A nanobody against a DsbA family oxidoreductase from Nocardioides

Let's begin with an arginine. It stood on a helix toward the C-terminal end of our target, a DsbA family oxidoreductase from Nocardioides, offering a positive charge at the tip of a long, flexible side chain. The rest of the site included a strand with accessible backbone, a short loop bearing a glutamine and a proline, and the face of another helix.

Here is the target's sequence: MIIDIWADVAHLDSYLAKVAWESALAEWEHSDDVQIVWHSYQVDRPSTYDAHRLLHLAGTTGRGDVARELMMKSFVTEEESSTDRAVLLRLAGEAGLDPAAAEALLDSDEHGYDVRVDEATAAQIGFAEAPYLVIDRKYGVGGAQPTAVYLSALNYARDHENETPEERTASACGGACGSCGCGA

And here is the starting nanobody, our binder: QVQLQESGGGLVQAGGSLRLSCAASGTTIGINWMGWYRQAPGKERELVAGIDSDGSTDYADSVKGRFTISRDNAKNTVYLQMNSLKPEDTAVYYCAVKLQIIDLLDPNRRYWGQGTQVTVSS

Predicted starting complex, target first:
């Protein structure tokens, strides 16, 4: 099972969702079958572009999860600036990134393409709420949700894993729909 | 497939009470937002009451203190208790669900029941 998550490291709801999602995985009996892919997304000002570029760098050495946790705590709970170079370099060091590589990244556009691809993919999905979670490229869950909703989404995706595209679309307009213009 | 079935409508005198029920199938009501809407002839459908997954409720100003939304997760059923009914409450009442889990091949987030008529006579 592949889970794609679009989230911003300076966004309160992205942090709340991360906490609730991690709790869901800790409880879910099939969590060993889950692969999580985090994607960059920018919600508000000030820009988190450089923070997200550092996250992509961290991911290349298996430090992505540690870096994301440190950044969210810094920007969301301690209200440190996501654009402050000294803050970014300190967090990179705490995450275990090579200091020279982190400085070189901030002096360049390294991993800028990776951030833009993630944001372009978000635009193609067209979700209205961040953070956004997609399970097996089939099911979406928008905004910060309680652990119970994420557990339900995991169970739903597993229970429906063998459904064909035809089966999934066969009930697009429920028989009880009073207005069968059941578009988005 | 998500289906919603309303019941409990009818004719009632002003000051009376009715309880509407909405049985859901094809989804779990406990994780979704559930609501009651109403539509009088020649008017737009309006939200009457909503209940979120955490149990928090919201009401239209015109029904506050008279109507109560509730749910029974074990029966997968949502209720609208309507007290102190007025002729102005005469409408078709619709149950609605807003899904939290969206199928990206079918991004429809809202499903509606067929409606139940409530008529309040003076």

Every structure and every effect on binding that I describe was predicted by computation, not measured. A script chose the replacements, and each variant was made from, and compared with, the best design up to that point, which I'll call the working design.

In the starting model, the binder made most of its contacts through CDR3, its third binding loop. Its Ile102 and Leu104 formed backbone-to-backbone hydrogen bonds with the target strand at Gly140 and Lys138, respectively. Between those two binder residues, Asp103 formed a salt bridge with the arginine we began with, the target's Arg168.

(1) The first variant put glycine in place of Asp103 in the binder's CDR3, and predicted binding was far weaker. Besides pairing with the target's Arg168, the aspartate had rested against its Tyr139. Glycine offered no side chain for either job and probably loosened the loop as well. The calculation could not place this variant reliably, so I can't say which effect mattered more. The starting sequence remained the working design.

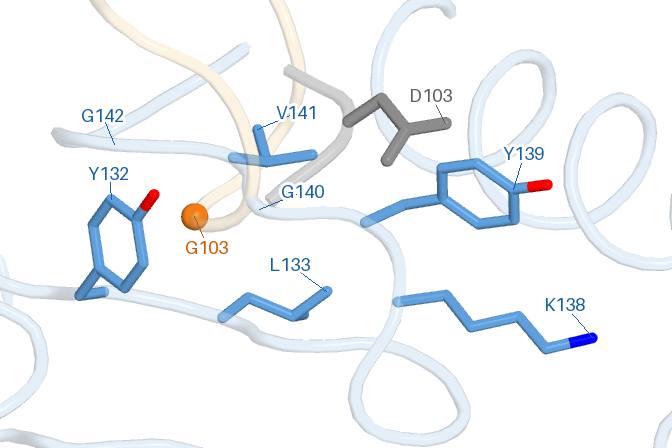
Glycine in place of Asp103 is shown with the variant laid onto the earlier design's pose, near target Lys138, Tyr139 and Gly140, with the old side chain in gray, the new residue in orange and the target's residues in blue. In every panel, a dashed line is a polar contact in that particular model; the text counts only contacts that most of the models share.

(2) Further along CDR3, isoleucine in place of Leu105 was predicted to be tolerated, ranking about level. The leucine had lain against the target's Pro165, Arg168 and Thr169, whereas isoleucine, which branches closer to the backbone, kept only Arg168. The binder also shifted, gaining contacts with target Tyr139, Val149 and Tyr156 while losing others with Ser152 and Val134. Those gains and losses may have cancelled out. The replacement was not kept.

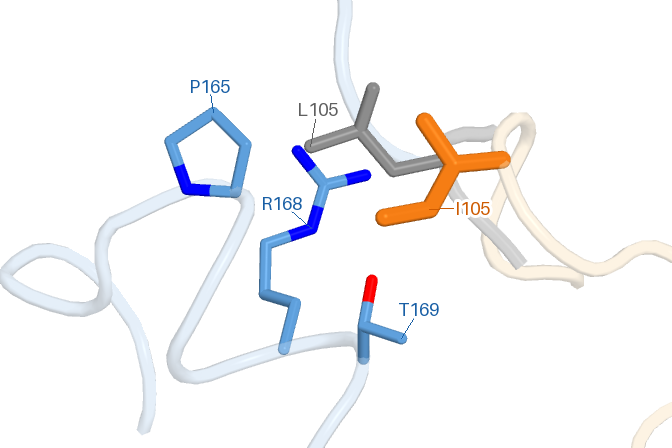
Isoleucine in place of Leu105 is shown beside the target's Pro165, Arg168 and Thr169.

(3) With glutamate in place of Gln100, also in CDR3, predicted binding was essentially unchanged. The glutamine had made a hydrogen bond to the target's Gln145, and the glutamate made one too. These side chains have nearly the same shape and can both accept a hydrogen bond, which plausibly explained the tie despite the added charge. The working design kept its glutamine.

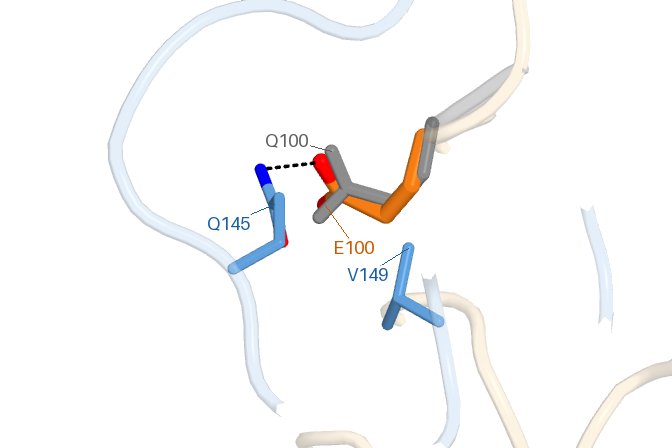
Glutamate in place of Gln100 appears with the target's Gln145 and Val149.

(4) Next came leucine in place of Ile31 in CDR1, together with arginine in place of Leu104 in CDR3. The pair was strongly disfavored by the calculation. The binder's Ile31 had touched target Ser152, while its Leu104 had nestled against target Val134, Lys138 and Tyr139. No dependable model of the new complex emerged. An arginine would seem ill suited to a partly hydrophobic patch beside the target's positive Arg137 and Lys138, but either replacement could have contributed, and both were dropped.

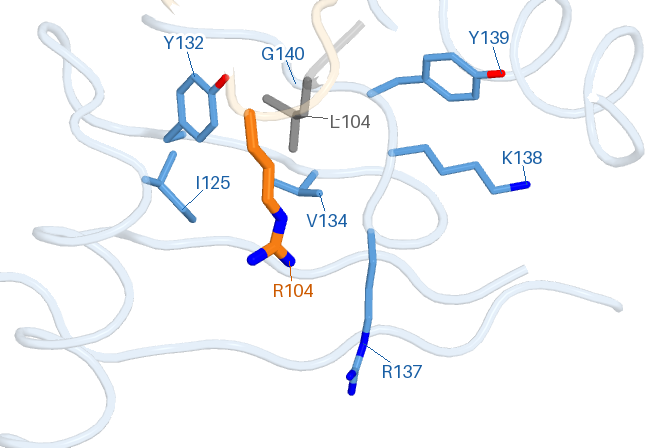
Arginine in place of Leu104 is drawn among target residues including Val134, Arg137, Lys138 and Tyr139.

(5) Tyrosine in place of Asp54 in CDR2 came with threonine in place of Ile101 in CDR3, and this variant ranked higher. The aspartate had made no lasting contact with the target. The tyrosine reached the target's loop, hydrogen bonding to the backbone of Ala144 and Gln145 and lying against both residues and Pro146. An aromatic ring tipped with a hydroxyl is a natural partner for a proline next to exposed backbone. Meanwhile, the smaller threonine kept the isoleucine's contact with target Ala153 but gave up Ser152 and Tyr156, and the binder shifted, its Ile31 now meeting target Ala148. This variant alone could not divide the credit. Both replacements entered the working design.

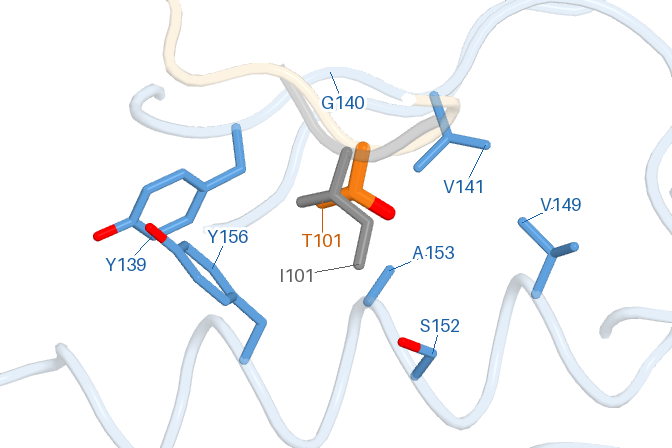
Threonine in place of Ile101 is shown with target residues including Tyr139, Ser152, Ala153 and Tyr156.

(6) Isoleucine in place of Ser53 in CDR2, combined with isoleucine in place of Asp103, was predicted to be severely damaging. The serine had hydrogen bonded to target Gln145 and touched Pro146, and the aspartate had held its salt bridge to target Arg168. Isoleucine could supply neither polar interaction, which was a likely reason, although the variant's position on the target was too uncertain to check. Neither replacement was carried forward.

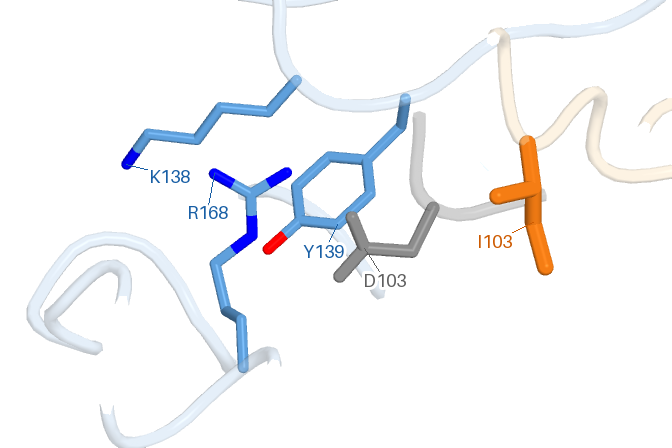
Isoleucine in place of Asp103 is shown near the target's Lys138, Tyr139 and Arg168, with the variant laid onto the earlier design's pose.

(7) Within CDR3, phenylalanine in place of Gln100 and isoleucine in place of Leu104 together ranked far lower. The glutamine had bonded to target Gln145, and the leucine had sat against target Lys138 and Tyr139, sharing a backbone hydrogen bond with the lysine. Perhaps the ring was too bulky, or the isoleucine's branching fitted the strand poorly. With no trustworthy structure for the variant, both remained guesses, and the working design stood.

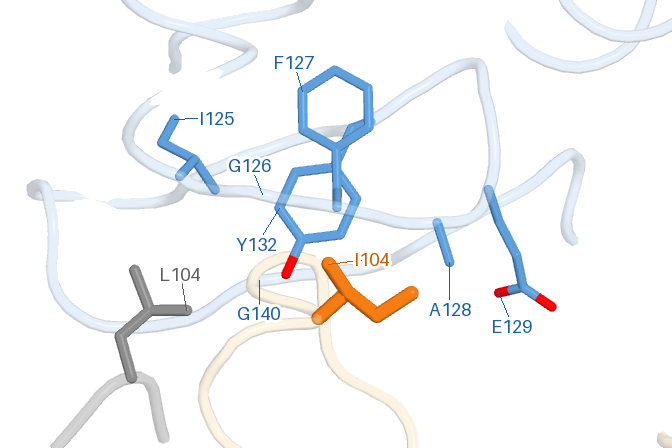
Isoleucine in place of Leu104 appears with target residues including Ile125, Phe127, Tyr132 and Gly140.

(8) Threonine in place of Ser53, in CDR2, was expected to help. Like the serine, it hydrogen bonded to the target's Gln145 and touched Pro146, but it also reached the target's Val149. Notice how little changed chemically: the hydroxyl stayed and a methyl group was added. The likely benefit was extra hydrophobic contact at no cost to the polar one. Thr53 joined the working design.

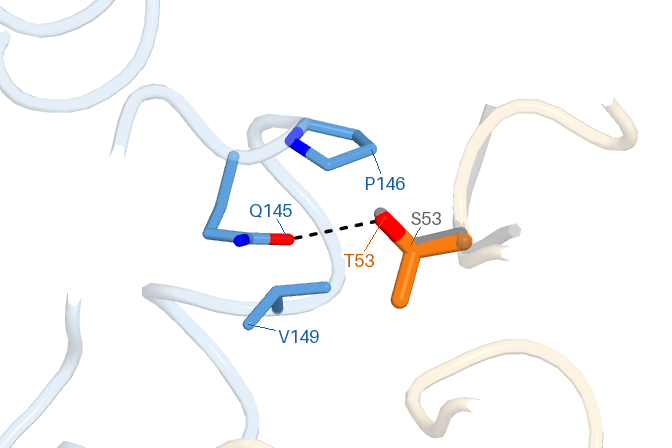
Threonine in place of Ser53 is shown beside the target's Gln145, Pro146 and Val149.

(9) With asparagine in place of Asp103, predicted binding was much weaker. The asparagine still leaned on target Tyr139, but the salt bridge to Arg168 was gone. The binder shifted, and its Ile31, Thr101 and Leu105 lost contact with the target's Ala148, Tyr139 and Arg168, respectively. Since asparagine is close to aspartate in size and shape, the comparison pointed to the negative charge as the important property. The aspartate stayed.

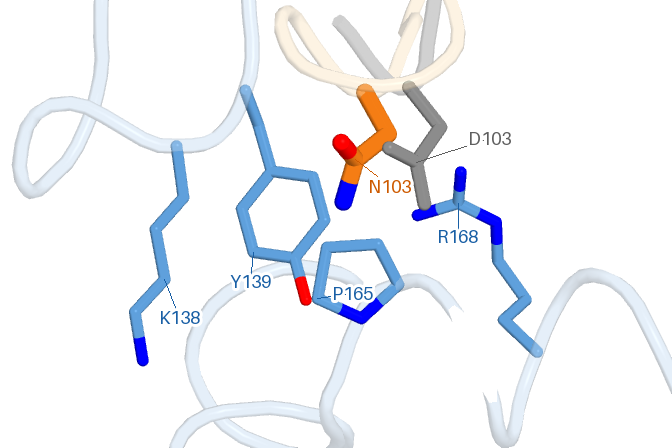
Asparagine in place of Asp103 is drawn with the target's Lys138, Tyr139, Pro165 and Arg168.

(10) Serine in place of Gln100 and valine in place of Ile102, both in CDR3, were together favored by the calculation. The glutamine had bonded to target Gln145 and rested on Val149, while the serine only grazed those residues and the target strand from Gly140 to Gly142. The valine preserved the backbone hydrogen bond to Gly140 and now also sat snugly against that glycine. Smaller side chains may have let the loop settle closer to the strand, though I can't assign the gain to either one. Both were carried forward.

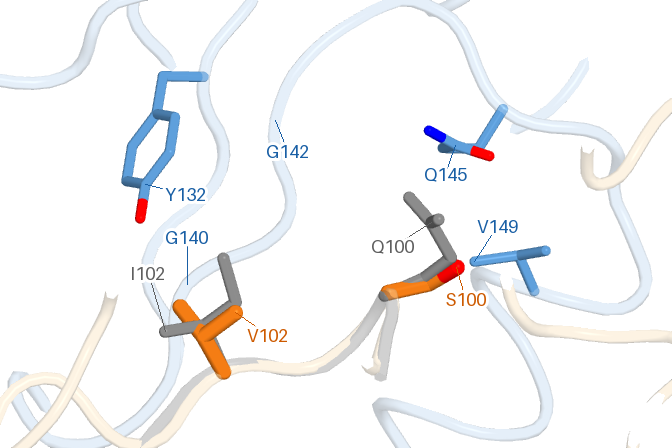
Serine in place of Gln100 and valine in place of Ile102 are shown with the target's Tyr132, Gly140, Gly142, Gln145 and Val149.

(11) Valine in place of Asp103 was expected to hurt considerably. It touched the target's Tyr139 and Arg168, as the aspartate had, and even added Pro165. But it could form no salt bridge, and the binder's Leu105 lost its own contact with Arg168. Hydrophobic contact with this arginine was apparently no substitute for pairing with its charge. The variant was set aside.

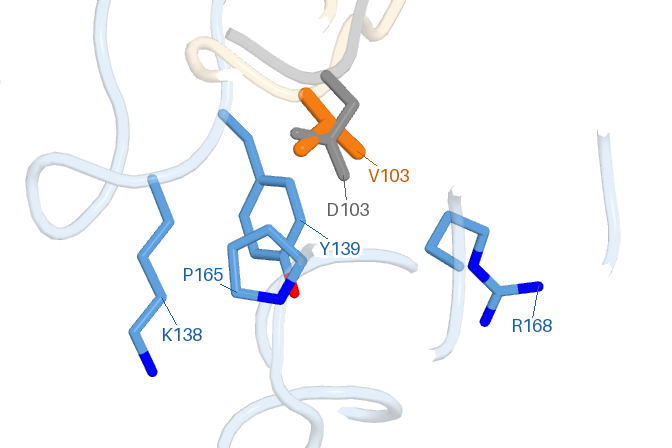
Valine in place of Asp103 appears beside the target's Lys138, Tyr139, Pro165 and Arg168.

(12) Aspartate in place of Tyr54 and isoleucine in place of Thr101 restored two of the binder's starting residues, and the variant ranked much lower. The tyrosine's hold on the target loop from Ala144 to Pro146 vanished, and the aspartate found no stable partner. The binder adopted a different pose, in which residue 101 had left target Ala153 for Ile125, Val134 and Tyr139. That suggested at least one of the replaced residues helped to orient the binder. The working design was unchanged.

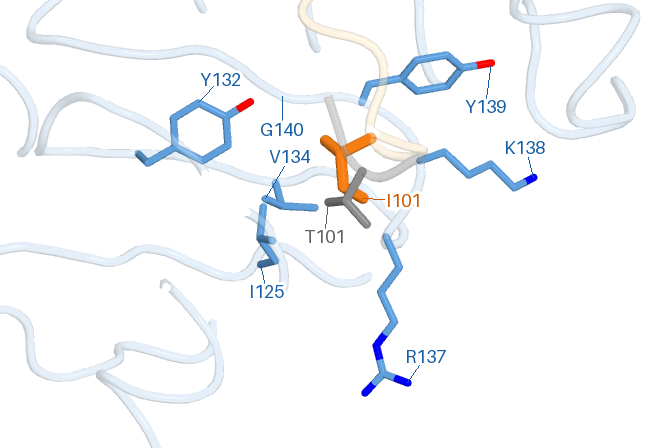
Isoleucine in place of Thr101 is shown near target residues including Ile125, Val134 and Tyr139, with the old binder laid onto the new pose.

(13) Near the end of CDR3, proline in place of Arg109 was heavily disfavored by the calculation. This binder arginine had lain against the target's Ala172 and hydrogen bonded to its backbone. Proline cannot donate such a bond, and its ring restricts the backbone, so the cause could have been a lost contact, a distorted loop or both. The model settled on no reliable arrangement, and Arg109 was retained.

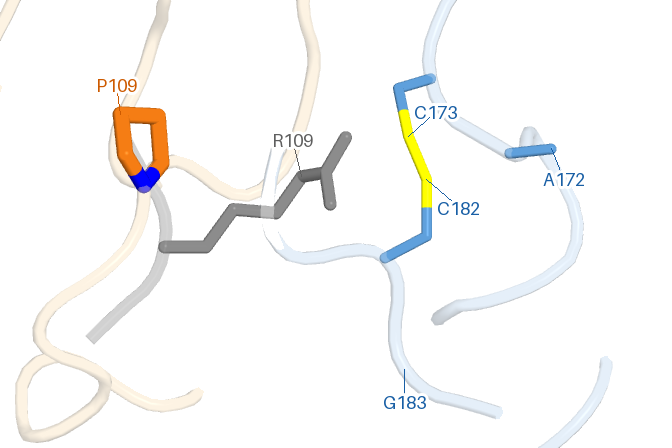
Proline in place of Arg109 is drawn with the target's Ala172, Cys173, Cys182 and Gly183.

(14) Valine in place of Ser100, alongside serine in place of Thr101, made predicted binding far weaker. The valine pressed against target Gln145, which Ser100 had only brushed, while the new serine at 101 kept just a trace of the threonine's contact with target Ala153. Elsewhere, the binder's Ile31 traded target Ala148 for Ser152, and its Arg109 no longer lay against Ala172. These modest changes did not clearly explain so large a drop. Both replacements were discarded.

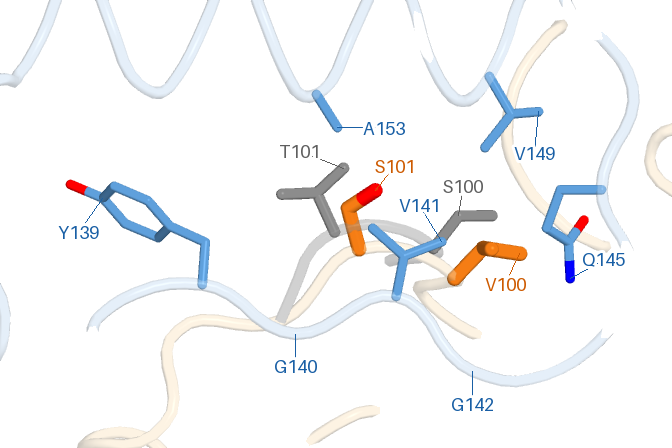
Valine in place of Ser100 and serine in place of Thr101 appear with target residues including Gly140, Val141, Gln145 and Ala153.

(15) Aspartate in place of Tyr54, this time with isoleucine in place of Val102, was predicted to be highly damaging. Again the aspartate made none of the tyrosine's contacts with the target loop. The isoleucine kept the backbone hydrogen bond to target Gly140 but lacked the valine's close fit there. The loss at position 54 looked the larger, though this pair could not establish that. Neither replacement was adopted.

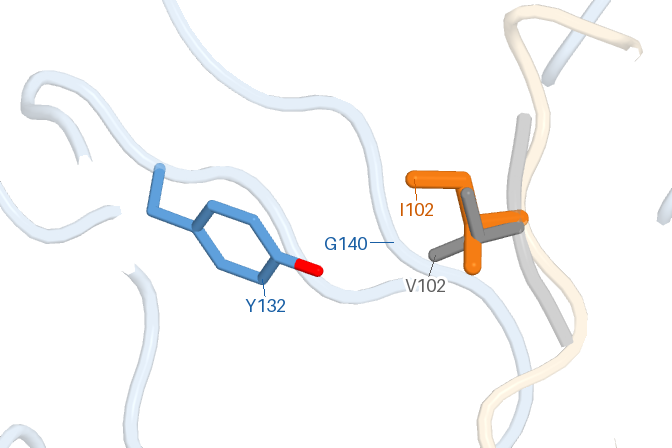
Isoleucine in place of Val102 is shown beside the target's Tyr132 and Gly140.

(16) A variant with serine in place of Gly30 in CDR1 and phenylalanine in place of Ser100 ranked far lower. The glycine had had no consistent contact with the target, and Ser100 had merely skimmed the target's strand, Gln145 and Val149. As with the earlier variant carrying phenylalanine at 100, the complex could not be modelled with any certainty. Crowding was a reasonable suspicion, but a second replacement accompanied the ring each time. The working design stayed as it was.

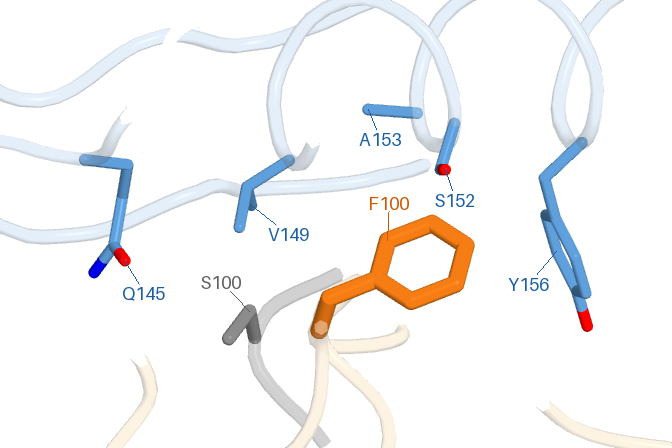
Phenylalanine in place of Ser100 is drawn with the target's Gln145, Val149, Ser152, Ala153 and Tyr156.

(17) Asparagine in place of Tyr54, with phenylalanine in place of Leu104, was expected to hurt greatly. Of the tyrosine's contacts, the asparagine kept only a faint one with target Pro146. The phenylalanine retained the leucine's contacts, reached target Ile125 and Arg137, and added a backbone hydrogen bond to Tyr132. The binder's Pro107 and Asn108 gained contacts too, while its Ile31, Asp103 and Leu105 parted from target Ala148, Tyr139 and Arg168, respectively. The new contacts evidently did not compensate for the lost ones, and the variant was dropped.

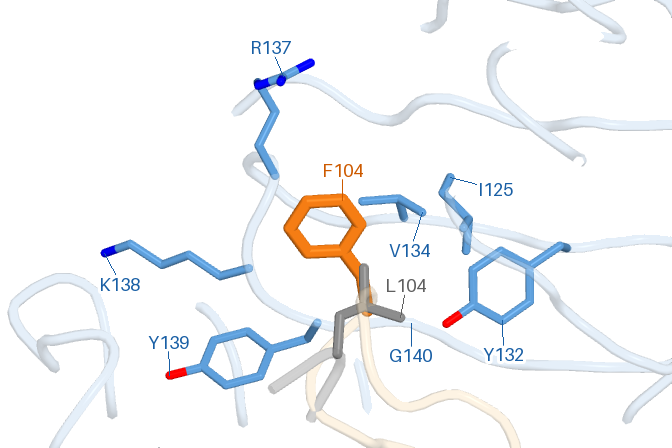
Phenylalanine in place of Leu104 appears among target residues including Ile125, Tyr132, Val134, Arg137, Lys138 and Tyr139.

(18) Isoleucine in place of Thr101, on its own, was predicted to be tolerated, with no clear gain or loss. It touched the target's Ser152 and Tyr156 as well as Ala153, and the binder's Ile31 moved from target Ala148 to Ser152. Now recall variant 12, which differed from this one only in having aspartate at 54 and ranked much lower. That comparison singled out the loss of Tyr54, and suggested that the tyrosine had also driven the gain in variant 5. The working design kept Thr101.

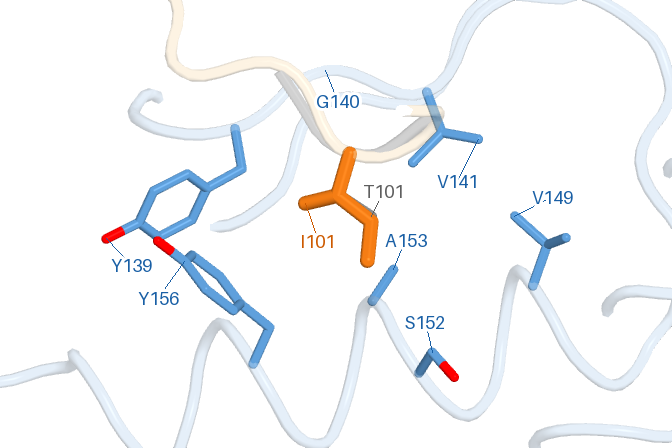
Isoleucine in place of Thr101 is shown with target residues including Val149, Ser152, Ala153 and Tyr156.

The best design overall was therefore variant 10, which differed from the start in carrying Thr53, Tyr54, Ser100, Thr101 and Val102. Its predicted binding was far stronger than that of the starting nanobody, and its interface was modelled with confidence.

Here is its sequence: QVQLQESGGGLVQAGGSLRLSCAASGTTIGINWMGWYRQAPGKERELVAGIDTYGSTDYADSVKGRFTISRDNAKNTVYLQMNSLKPEDTAVYYCAVKLSTVDLLDPNRRYWGQGTQVTVSS

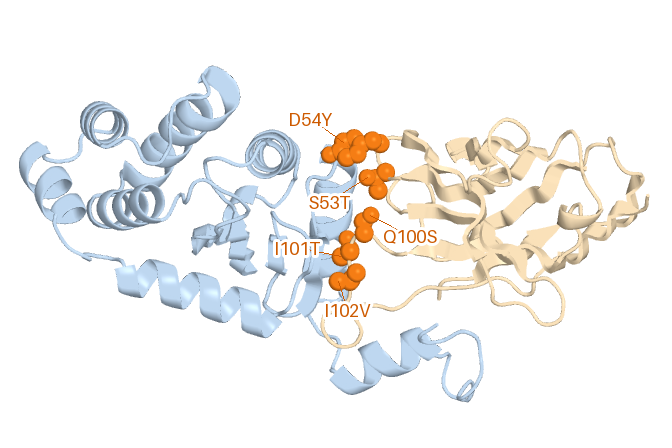
The whole final complex is shown with the target in pale blue, the binder in pale orange and the side chains that differ from the start as orange spheres.

So what did this target want from a binder? In CDR3, the predictions favored a negatively charged aspartate at 103 facing the target's Arg168, flanked by hydrophobic residues at 102 and 104 whose backbones paired with the target strand. In CDR2, they favored tyrosine at 54 against the target loop from Ala144 to Pro146, and threonine at 53, with a hydroxyl for target Gln145 and a methyl for Val149. They also preferred the compact combination of Ser100 and Val102, and arginine over proline at 109, beside target Ala172. There was some freedom, with threonine or isoleucine serving at 101 and, in the starting design, leucine or isoleucine at 105.

The clearest things to avoid, by these predictions, were a neutral residue at binder position 103, a short polar side chain instead of Tyr54, and proline at 109. Phenylalanine or valine at 100, and arginine, isoleucine or phenylalanine at 104, appeared only in strongly disfavored pairs, so they deserved caution, though their individual effects remained unknown.